Substitutions in a nanobody modelled against orotate phosphoribosyltransferase

The target was orotate phosphoribosyltransferase from unclassified Acidobacteriota.

Target sequence: MQFRERLKQVLCEKSVKRGSFVLSSGKTSNYYLDARLTTLDSEGALCTGMAVLEVLKTLQPYPKAIGGLTMGADPIVAVVAALSHQQALLNQGVGGQVGPPVSGFLVRKEPKKHGTQQYIEGWQGAPGDPVVIVDDVCTTGGSTLKAIEQAQRAGYRVIAAICLVDREEGGREAIEKHCPFYPLFTARELLAAPETKATSGAA

Starting nanobody, numbered sequentially along the chain: EVQLVESGGGLVQPGGSLRLSCVGSGRDFEYYVMGWYRQAPGQEPEFLARITYSGITEYADSVKGRFTISRDLAKSTVYLQMDYLKPEDTAVYYCNAELVARGLEAWGQGTQVTVSS

Modelled complex:
């Protein structure tokens, strides 16, 4: 779609750096990826929220909420919630379906130290409520699986997981054991795009 | 209203294996997190394993690698496969179901496991 294509461009321009990198494991990587340079960019945030909403519109049942593990998911969750409400207020069915507003939740890395050891902040739902888990980058799937686990422990029905970029490091297989997985892009797809001339080090 | 019935306990020799079963029923049971605990006489209850409805598992360090939790949603049943049993594994084993966000919890009646020569 229009927002998905623009999102790809913003990711390639702001979030992907090509080169030779040595990882802590000793393996070499030919790229570096920081998706937050896109999700916290004013245009990147808008495109991300719109692209995620397009995926949500295809889901059955339609989700009541979207959430994910802090901090990579947080900008995405907030933008989707805001844009979904704006679309509902404006009754914007232009060129497609408009779903009901989607609320957001965040999953803590560590539980609250008081009360019930709660991991979830924000929206509170009922058993069986359909939710989507989102993350910015999927590697082995660990962050996404942590968020899925906590949503399931809260009683929610996790109907799908979404990520902006799948690095294709085993995360898809791990996540798909538990719910459908919808990466917006793969690292291979982003790296196959022609390099832009705007990669100067001027700043 | 969730009800749990355990089975599969008994007497086994050291190094042997047992499989415990827990059949559950009740409203929204499919969304409950299922787990196993044990309690030996004079000791505090010990968490062993838990599994979400989609199969995400957690194990206590004391049983990791020897015990395997699994779940068959179609049969409303959770299993605990126990391998390489030791005398220290002798206890009453309890099935547990919880829905943390609702403060709901159910326990089975327990099944005795005895590991002895």
């Amino acid at each position: 779609m229009q927002f998905r294509e623009r999102l790809k461009q913003v990711l390639c321009e702001k979030s992907v750096k090509r080169g030779s990198f040595v990882l802590s494991s000793g393996k070499t990587s030919n790229y570096y990826l920081d998706a937050r340079l896109t999700t916290l960019d004013s245009e990147g945030a808008l495109c991300t929220g719109m692209a995620v909403l397009e995926v949500l519109k295809t889901l059955q049942p339609y989700p009541k909420a979207i959430g994910g593990l802090t901090m990579g998911a947080d900008p995405i969750v907030a933008v989707v919630a805001a844009l979904s409400h704006q679309q509902a207020l404006l009754n914007q069915g232009v060129g497609g379906q408009v779903g009901p507003p989607v609320s957001g939740f965040l999953v803590r890395k560590e539980p609250k130290k008081h009360g019930t050891q709660q991991y979830i902040e924000g929206w509170q739902g009922a058993p069986g409520d359909p939710v989507v888990i989102v993350d910015d980058v999927c590697t082995t799937g660990g962050s996404t699986l942590k968020a899925i686990e906590q949503a399931q422990r809260a009683g929610y029905r996790v109907i799908a997981a979404i990520c902006l970029v799948d690095r294709e490091e085993g995360g898809r297989e791990a996540i798909e054991k538990h719910c459908p997985f919808y990466p917006l892009f793969t690292a291979r797809e982003l790296l196959a795009a022609p390099e832009t001339k705007a990669t100067s080090g001027a700043a | 209203e969730v009800q749990l019935v355990e089975s599969g306990g008994g007497l086994v020799q050291p190094g042997g294996s047992l499989r415990l079963s827990c059949v559950g029923s009740g409203r929204d049971f499919e969304y409950y997190v299922m787990g196993w605990y044990r309690q030996a006489p004079g000791q505090e209850p010990e968490f062993l394993a838990r599994i979400t409805y989609s199969g995400i598992t957690e194990y206590a360090d004391s049983v990791k690698g020897r015990f395997t939790i699994s779940r068959d949603l179609a049969k409303s049943t959770v299993y605990l496969q126990m391998d390489y049993l030791k005398p220290e594994d002798t206890a009453v084993y309890y099935c547990n179901a919880e829905l943390v966000a609702r403060g709901l919890e159910a326990w089975g009646q327990g099944t005795q496991v005895t590991v002895s020569s």

All structures and changes in binding described here were computed, and none was measured experimentally.

1. The substitution p.Tyr31Phe, in the nanobody's CDR1, was predicted to strengthen binding. Both rings lay against target Gly128 and Arg157, so the contacts did not explain the gain. The tyrosine hydroxyl had no hydrogen bond to the target, and removing it may have spared the cost of shedding water from a polar group. This variant became the running best.

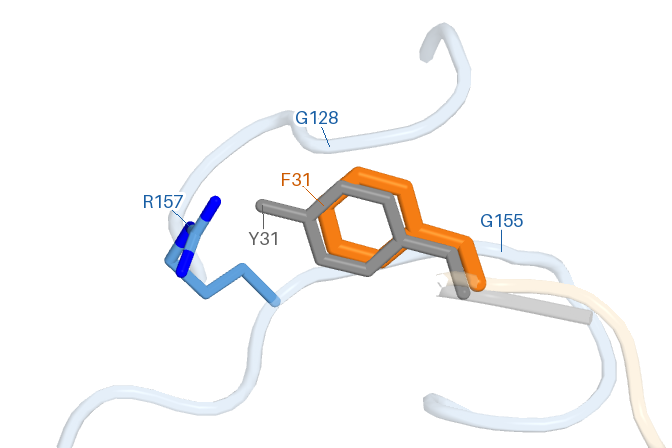
The p.Tyr31Phe site with target Gly128, Gly155 and Arg157, showing the old side chain in gray, the new one in orange and target residues in blue. In every panel, a dashed line is a polar contact in that particular model; the text counts only contacts that most of the models share.

2. At the same position, p.Phe31Asp was predicted to be strongly deleterious. Aspartate formed a salt bridge with target Arg157 but gave up the ring's packing against that residue and Gly128. Nanobody Asp28 also lost target Pro127, although Tyr53 and Val100 gained contacts. An ion pair apparently could not replace the broad nonpolar face of the ring, and Phe31 was kept.

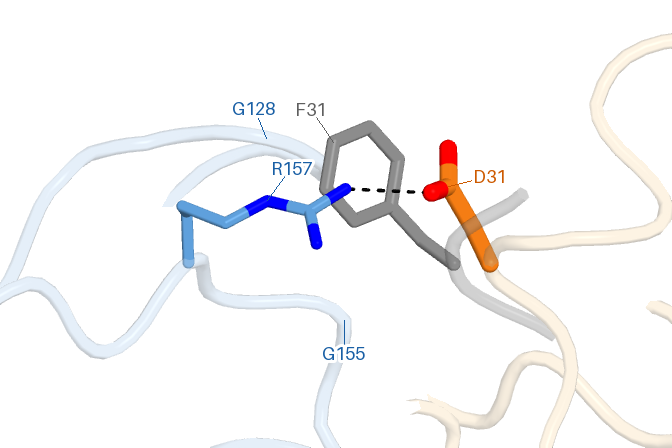
The p.Phe31Asp substitution beside target Gly128, Gly155 and Arg157.

3. A marked weakening of binding was predicted for p.Glu30Tyr, also in CDR1. Neither glutamate nor tyrosine touched the target consistently, which left the result without a direct explanation. An effect on loop shape or overall charge was possible. The running best retained Glu30.

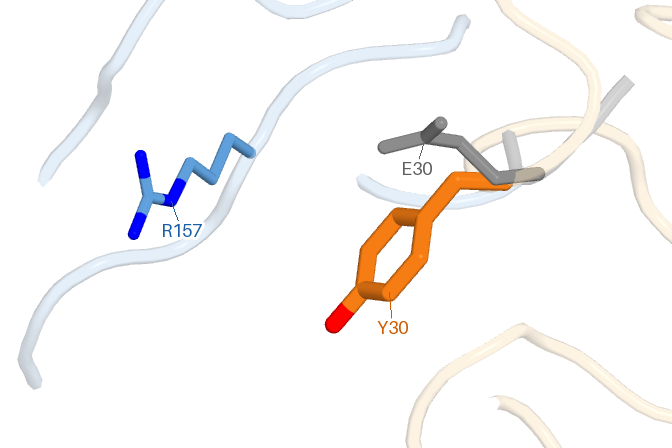
The p.Glu30Tyr substitution, drawn with target Arg157.

4. In CDR2, p.Tyr53Asn was predicted to destabilize the complex. Tyrosine had rested on target Gln152 and hydrogen-bonded to the backbone of Tyr156 and Val158, whereas the shorter asparagine only grazed Gln152. Nanobody Thr52 gained packing on target Glu149, and Val100 a backbone hydrogen bond with target Arg153, but the variant still fell short and was dropped.

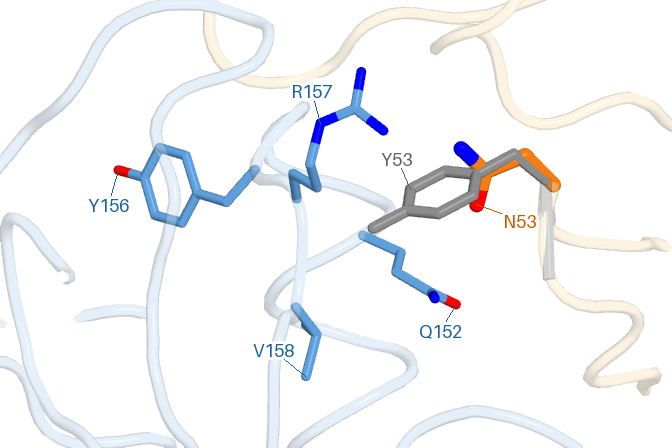
The p.Tyr53Asn substitution with target Gln152, Tyr156, Arg157 and Val158.

5. The variant p.Phe31Glu was predicted to weaken binding severely. No reliable bound arrangement emerged, so it was unclear what replaced the ring's contacts with target Gly128 and Arg157. Taken with the aspartate result, this suggested that the site preferred an aromatic surface to a carboxylate, despite the nearby positive charge. Phe31 stayed.

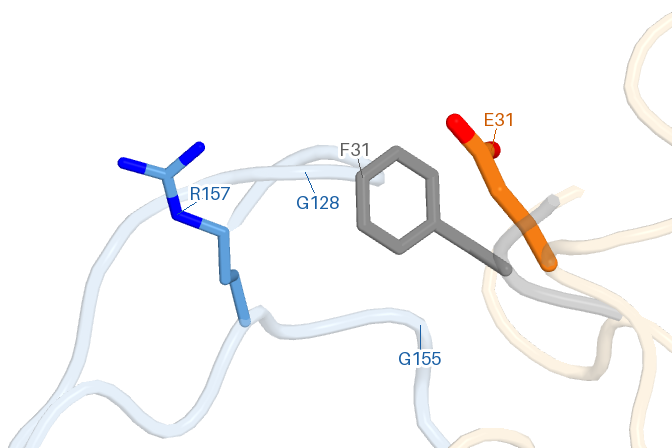
The p.Phe31Glu substitution, shown with target Gly128, Gly155 and Arg157.

6. Introducing p.Gly55Pro into CDR2 was predicted to be highly deleterious. Glycine had only brushed target His178. With proline, position 55 made a backbone hydrogen bond to that histidine, while nanobody Ser54 lost its own. Proline restricts backbone angles that glycine adopts freely, so it may have distorted the turn. Gly55 was retained.

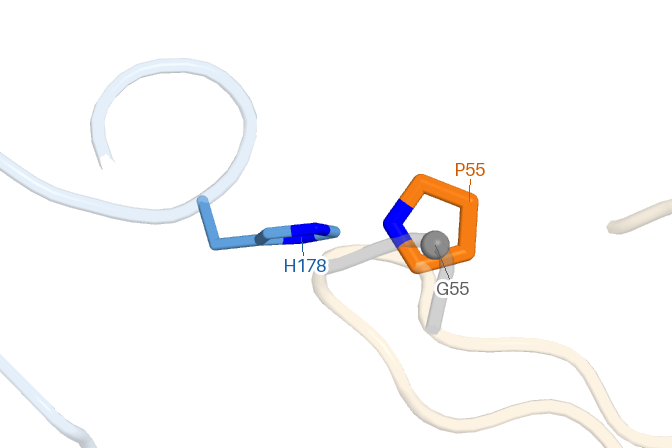
The p.Gly55Pro substitution next to target His178.

7. The CDR1 substitution p.Val33Thr was predicted to stabilize the complex. Threonine, similar to valine in shape but bearing a hydroxyl, kept the packing against target Arg153 and may have suited that polar neighbor better. Nanobody Val100 gained packing and a backbone hydrogen bond with Arg153, though these had also appeared with p.Phe31Asp and so were no guarantee of improvement. Thr33 joined Phe31 in the running best.

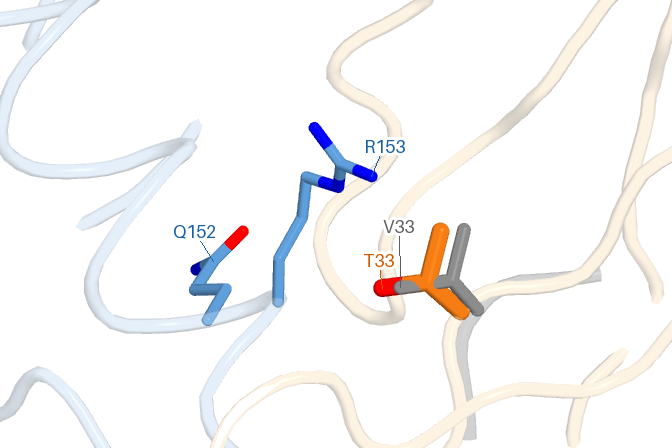
The p.Val33Thr substitution with target Gln152 and Arg153.

8. For p.Ile56Gly in CDR2, the prediction was a large destabilization of the complex. Isoleucine had nestled against the helical target residues Ile148, Glu149 and His178, and without it the nanobody could not be placed with confidence. Removing the side chain probably emptied an important packing site and loosened the loop. The variant was discarded.

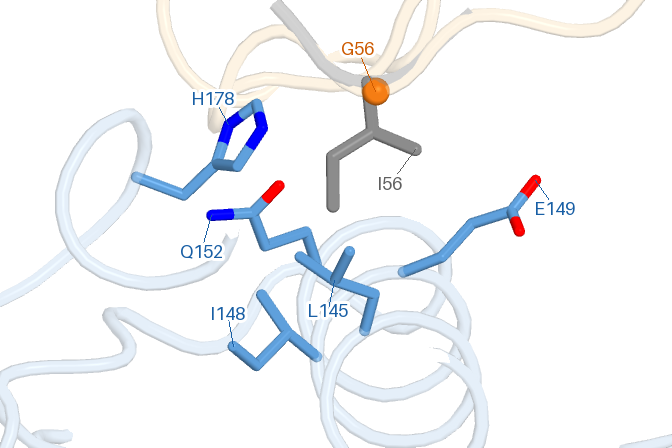
The p.Ile56Gly variant laid onto the earlier design's pose, with target Leu145, Ile148, Glu149, Gln152 and His178.

9. The conservative CDR2 substitution p.Thr52Ser was predicted to weaken binding greatly. Serine preserved both the hydrogen bond and the packing with target Gln152, and the only loss was the contact between nanobody Phe31 and target Arg157. That hardly accounted for so large an effect, though threonine's methyl group may have helped hold the loop in shape. Thr52 remained.

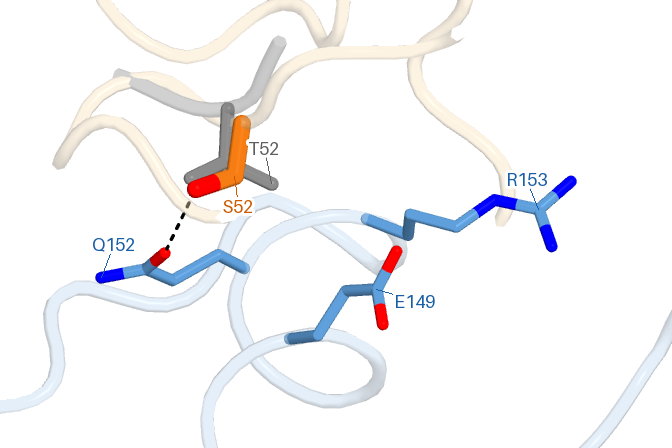
The p.Thr52Ser substitution among target Glu149, Gln152 and Arg153.

10. The substitution p.Tyr53Thr was predicted to be roughly neutral. Threonine made only glancing contact with target Gln152, giving up tyrosine's packing on Gln152 and Tyr156 and its hydrogen bonds to the target backbone. Nanobody Phe31 exchanged target Arg157 for Pro127. Those hydrogen bonds thus seemed dispensable, and their loss alone could not explain the asparagine result. With no gain, the running best kept Tyr53.

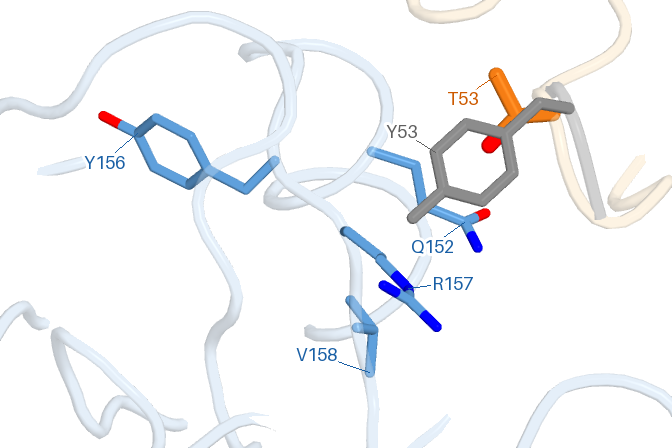
The p.Tyr53Thr substitution beside target Gln152, Tyr156, Arg157 and Val158.

11. A larger ring at that position, p.Tyr53Trp, was predicted to be strongly deleterious. Tryptophan lay against target Gln152 and Arg157 without tyrosine's bonds to the backbone, and nanobody Phe31 again traded target Arg157 for Pro127. Since threonine had tolerated similar losses, the bulk of the indole was a more plausible cause. It was not carried forward.

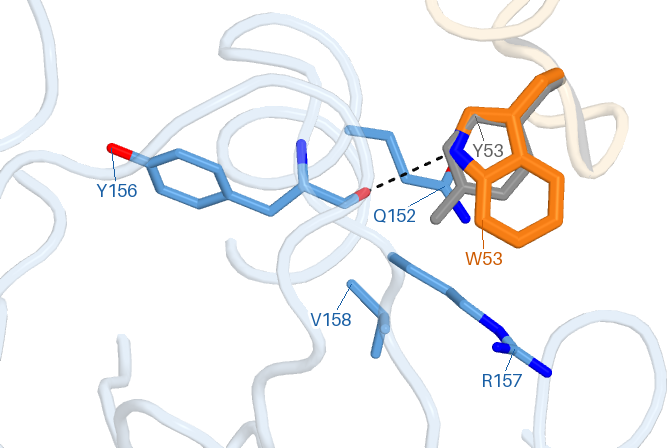
The p.Tyr53Trp substitution, drawn with target Gln152, Tyr156, Arg157 and Val158.

12. In CDR3, p.Leu99Ile was predicted to be beneficial. Leucine had packed against target Pro127, and isoleucine extended this contact to Ala154 and Gly155. Branching closer to the backbone probably let the same nonpolar volume fit these small residues more closely. Ile99 entered the running best alongside Phe31 and Thr33.

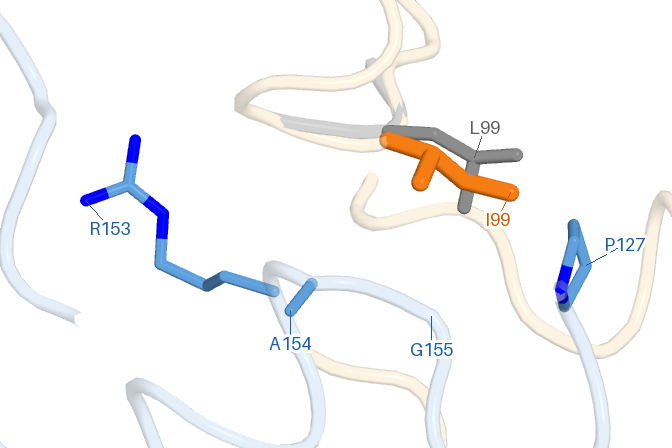
The p.Leu99Ile substitution with target Pro127, Arg153, Ala154 and Gly155.

13. Weaker binding was predicted for p.Tyr53Asp. Aspartate hydrogen-bonded to target Gln152 but lost tyrosine's packing and its bonds to the backbone of target Tyr156 and Val158. Nanobody Asp28 and Phe31 lost target Pro127 and Arg157, respectively, while Arg102 picked up Pro127. Like asparagine, aspartate may have been too polar for a site that accepted the partly nonpolar tyrosine and threonine. Tyr53 stayed in place.

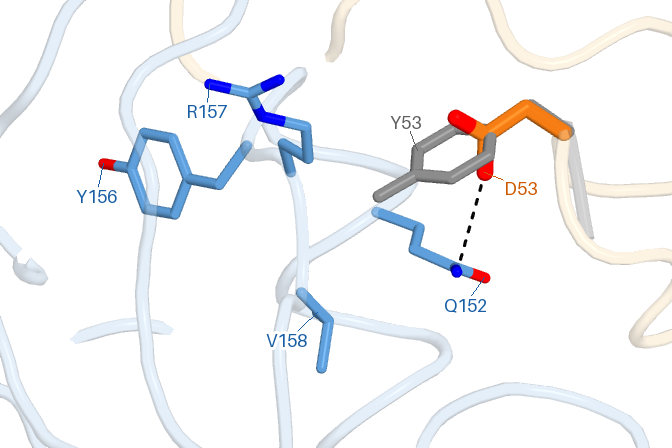
The p.Tyr53Asp substitution near target Gln152, Tyr156, Arg157 and Val158.

14. The CDR2 substitution p.Ser54Ala was predicted to destabilize the complex substantially. Serine had hydrogen-bonded to target Gln152 and His178, also engaging the histidine through packing and a backbone hydrogen bond, whereas alanine scarcely reached either residue. Nanobody Thr52 lost target Glu149, and Phe31 swapped target Arg157 for Pro127. The small hydroxyl appeared to anchor the loop between its polar partners, and Ser54 was kept.

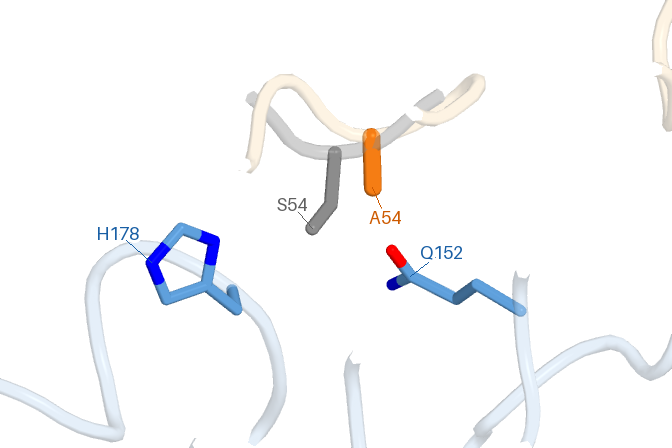
The p.Ser54Ala substitution with target Gln152 and His178.

15. The variant p.Ile56Tyr was predicted to be highly deleterious. Tyrosine kept contact with target Glu149 and His178, reached Leu145 and added a hydrogen bond to Glu149. However, it lost isoleucine's packing on target Ile148, and nanobody Thr52 no longer touched Glu149. Together with the glycine result, this suggested a need for a medium-sized aliphatic side chain able to reach Ile148. The running best was unchanged.

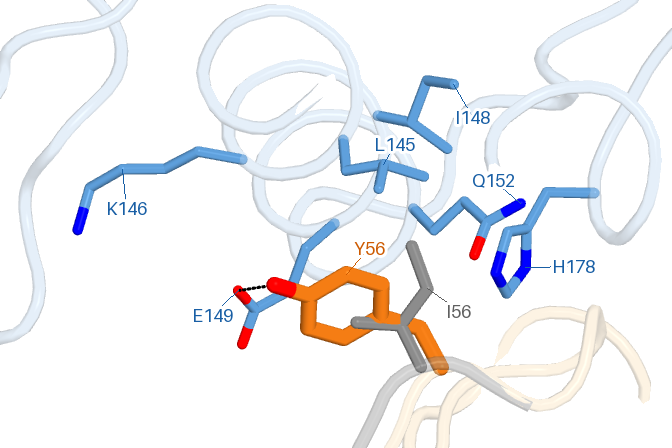
The p.Ile56Tyr substitution among target Leu145, Lys146, Ile148, Glu149, Gln152 and His178.

The best design overall carried p.Tyr31Phe + p.Val33Thr + p.Leu99Ile. It was predicted to bind much more strongly than the starting nanobody, and its interface was modelled with confidence.

Final sequence: EVQLVESGGGLVQPGGSLRLSCVGSGRDFEFYTMGWYRQAPGQEPEFLARITYSGITEYADSVKGRFTISRDLAKSTVYLQMDYLKPEDTAVYYCNAEIVARGLEAWGQGTQVTVSS

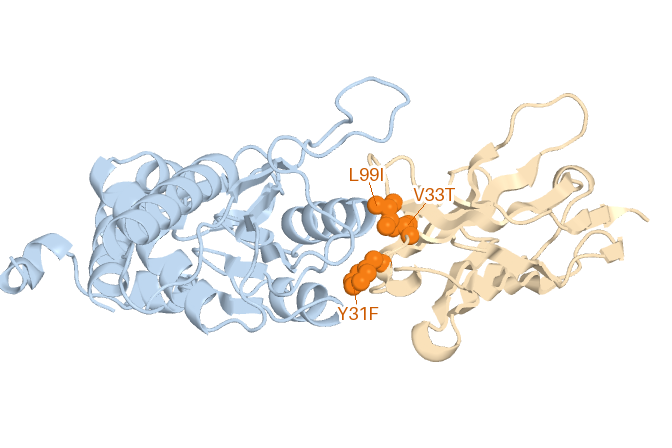
The whole final complex, with the target in pale blue, the nanobody in pale orange and side chains that differ from the start as orange spheres.

The predictions favored close nonpolar packing at three nanobody positions: phenylalanine at 31 against target Gly128, Gly155 and Arg157; isoleucine at 56 against target Ile148, Glu149 and His178; and isoleucine at 99 against target Pro127, Ala154 and Gly155. They also favored small hydroxyl-bearing residues, with Thr33 on target Arg153, Thr52 bonded to target Gln152, and Ser54 linking target Gln152 and His178. Position 53 accepted tyrosine or threonine. The nanobody's Glu98 salt bridge and Val100 backbone hydrogen bond, both to target Arg153, were part of the final interface, but neither position was varied.

The predictions argued against acidic residues at 31; asparagine, aspartate or tryptophan at 53; trimming Thr52 or Ser54; glycine or tyrosine at 56; and replacing Gly55 with proline or Glu30 with tyrosine. On this surface they favored subtle adjustments of shape and polarity over a new salt bridge or hydrogen bond gained at the expense of existing packing.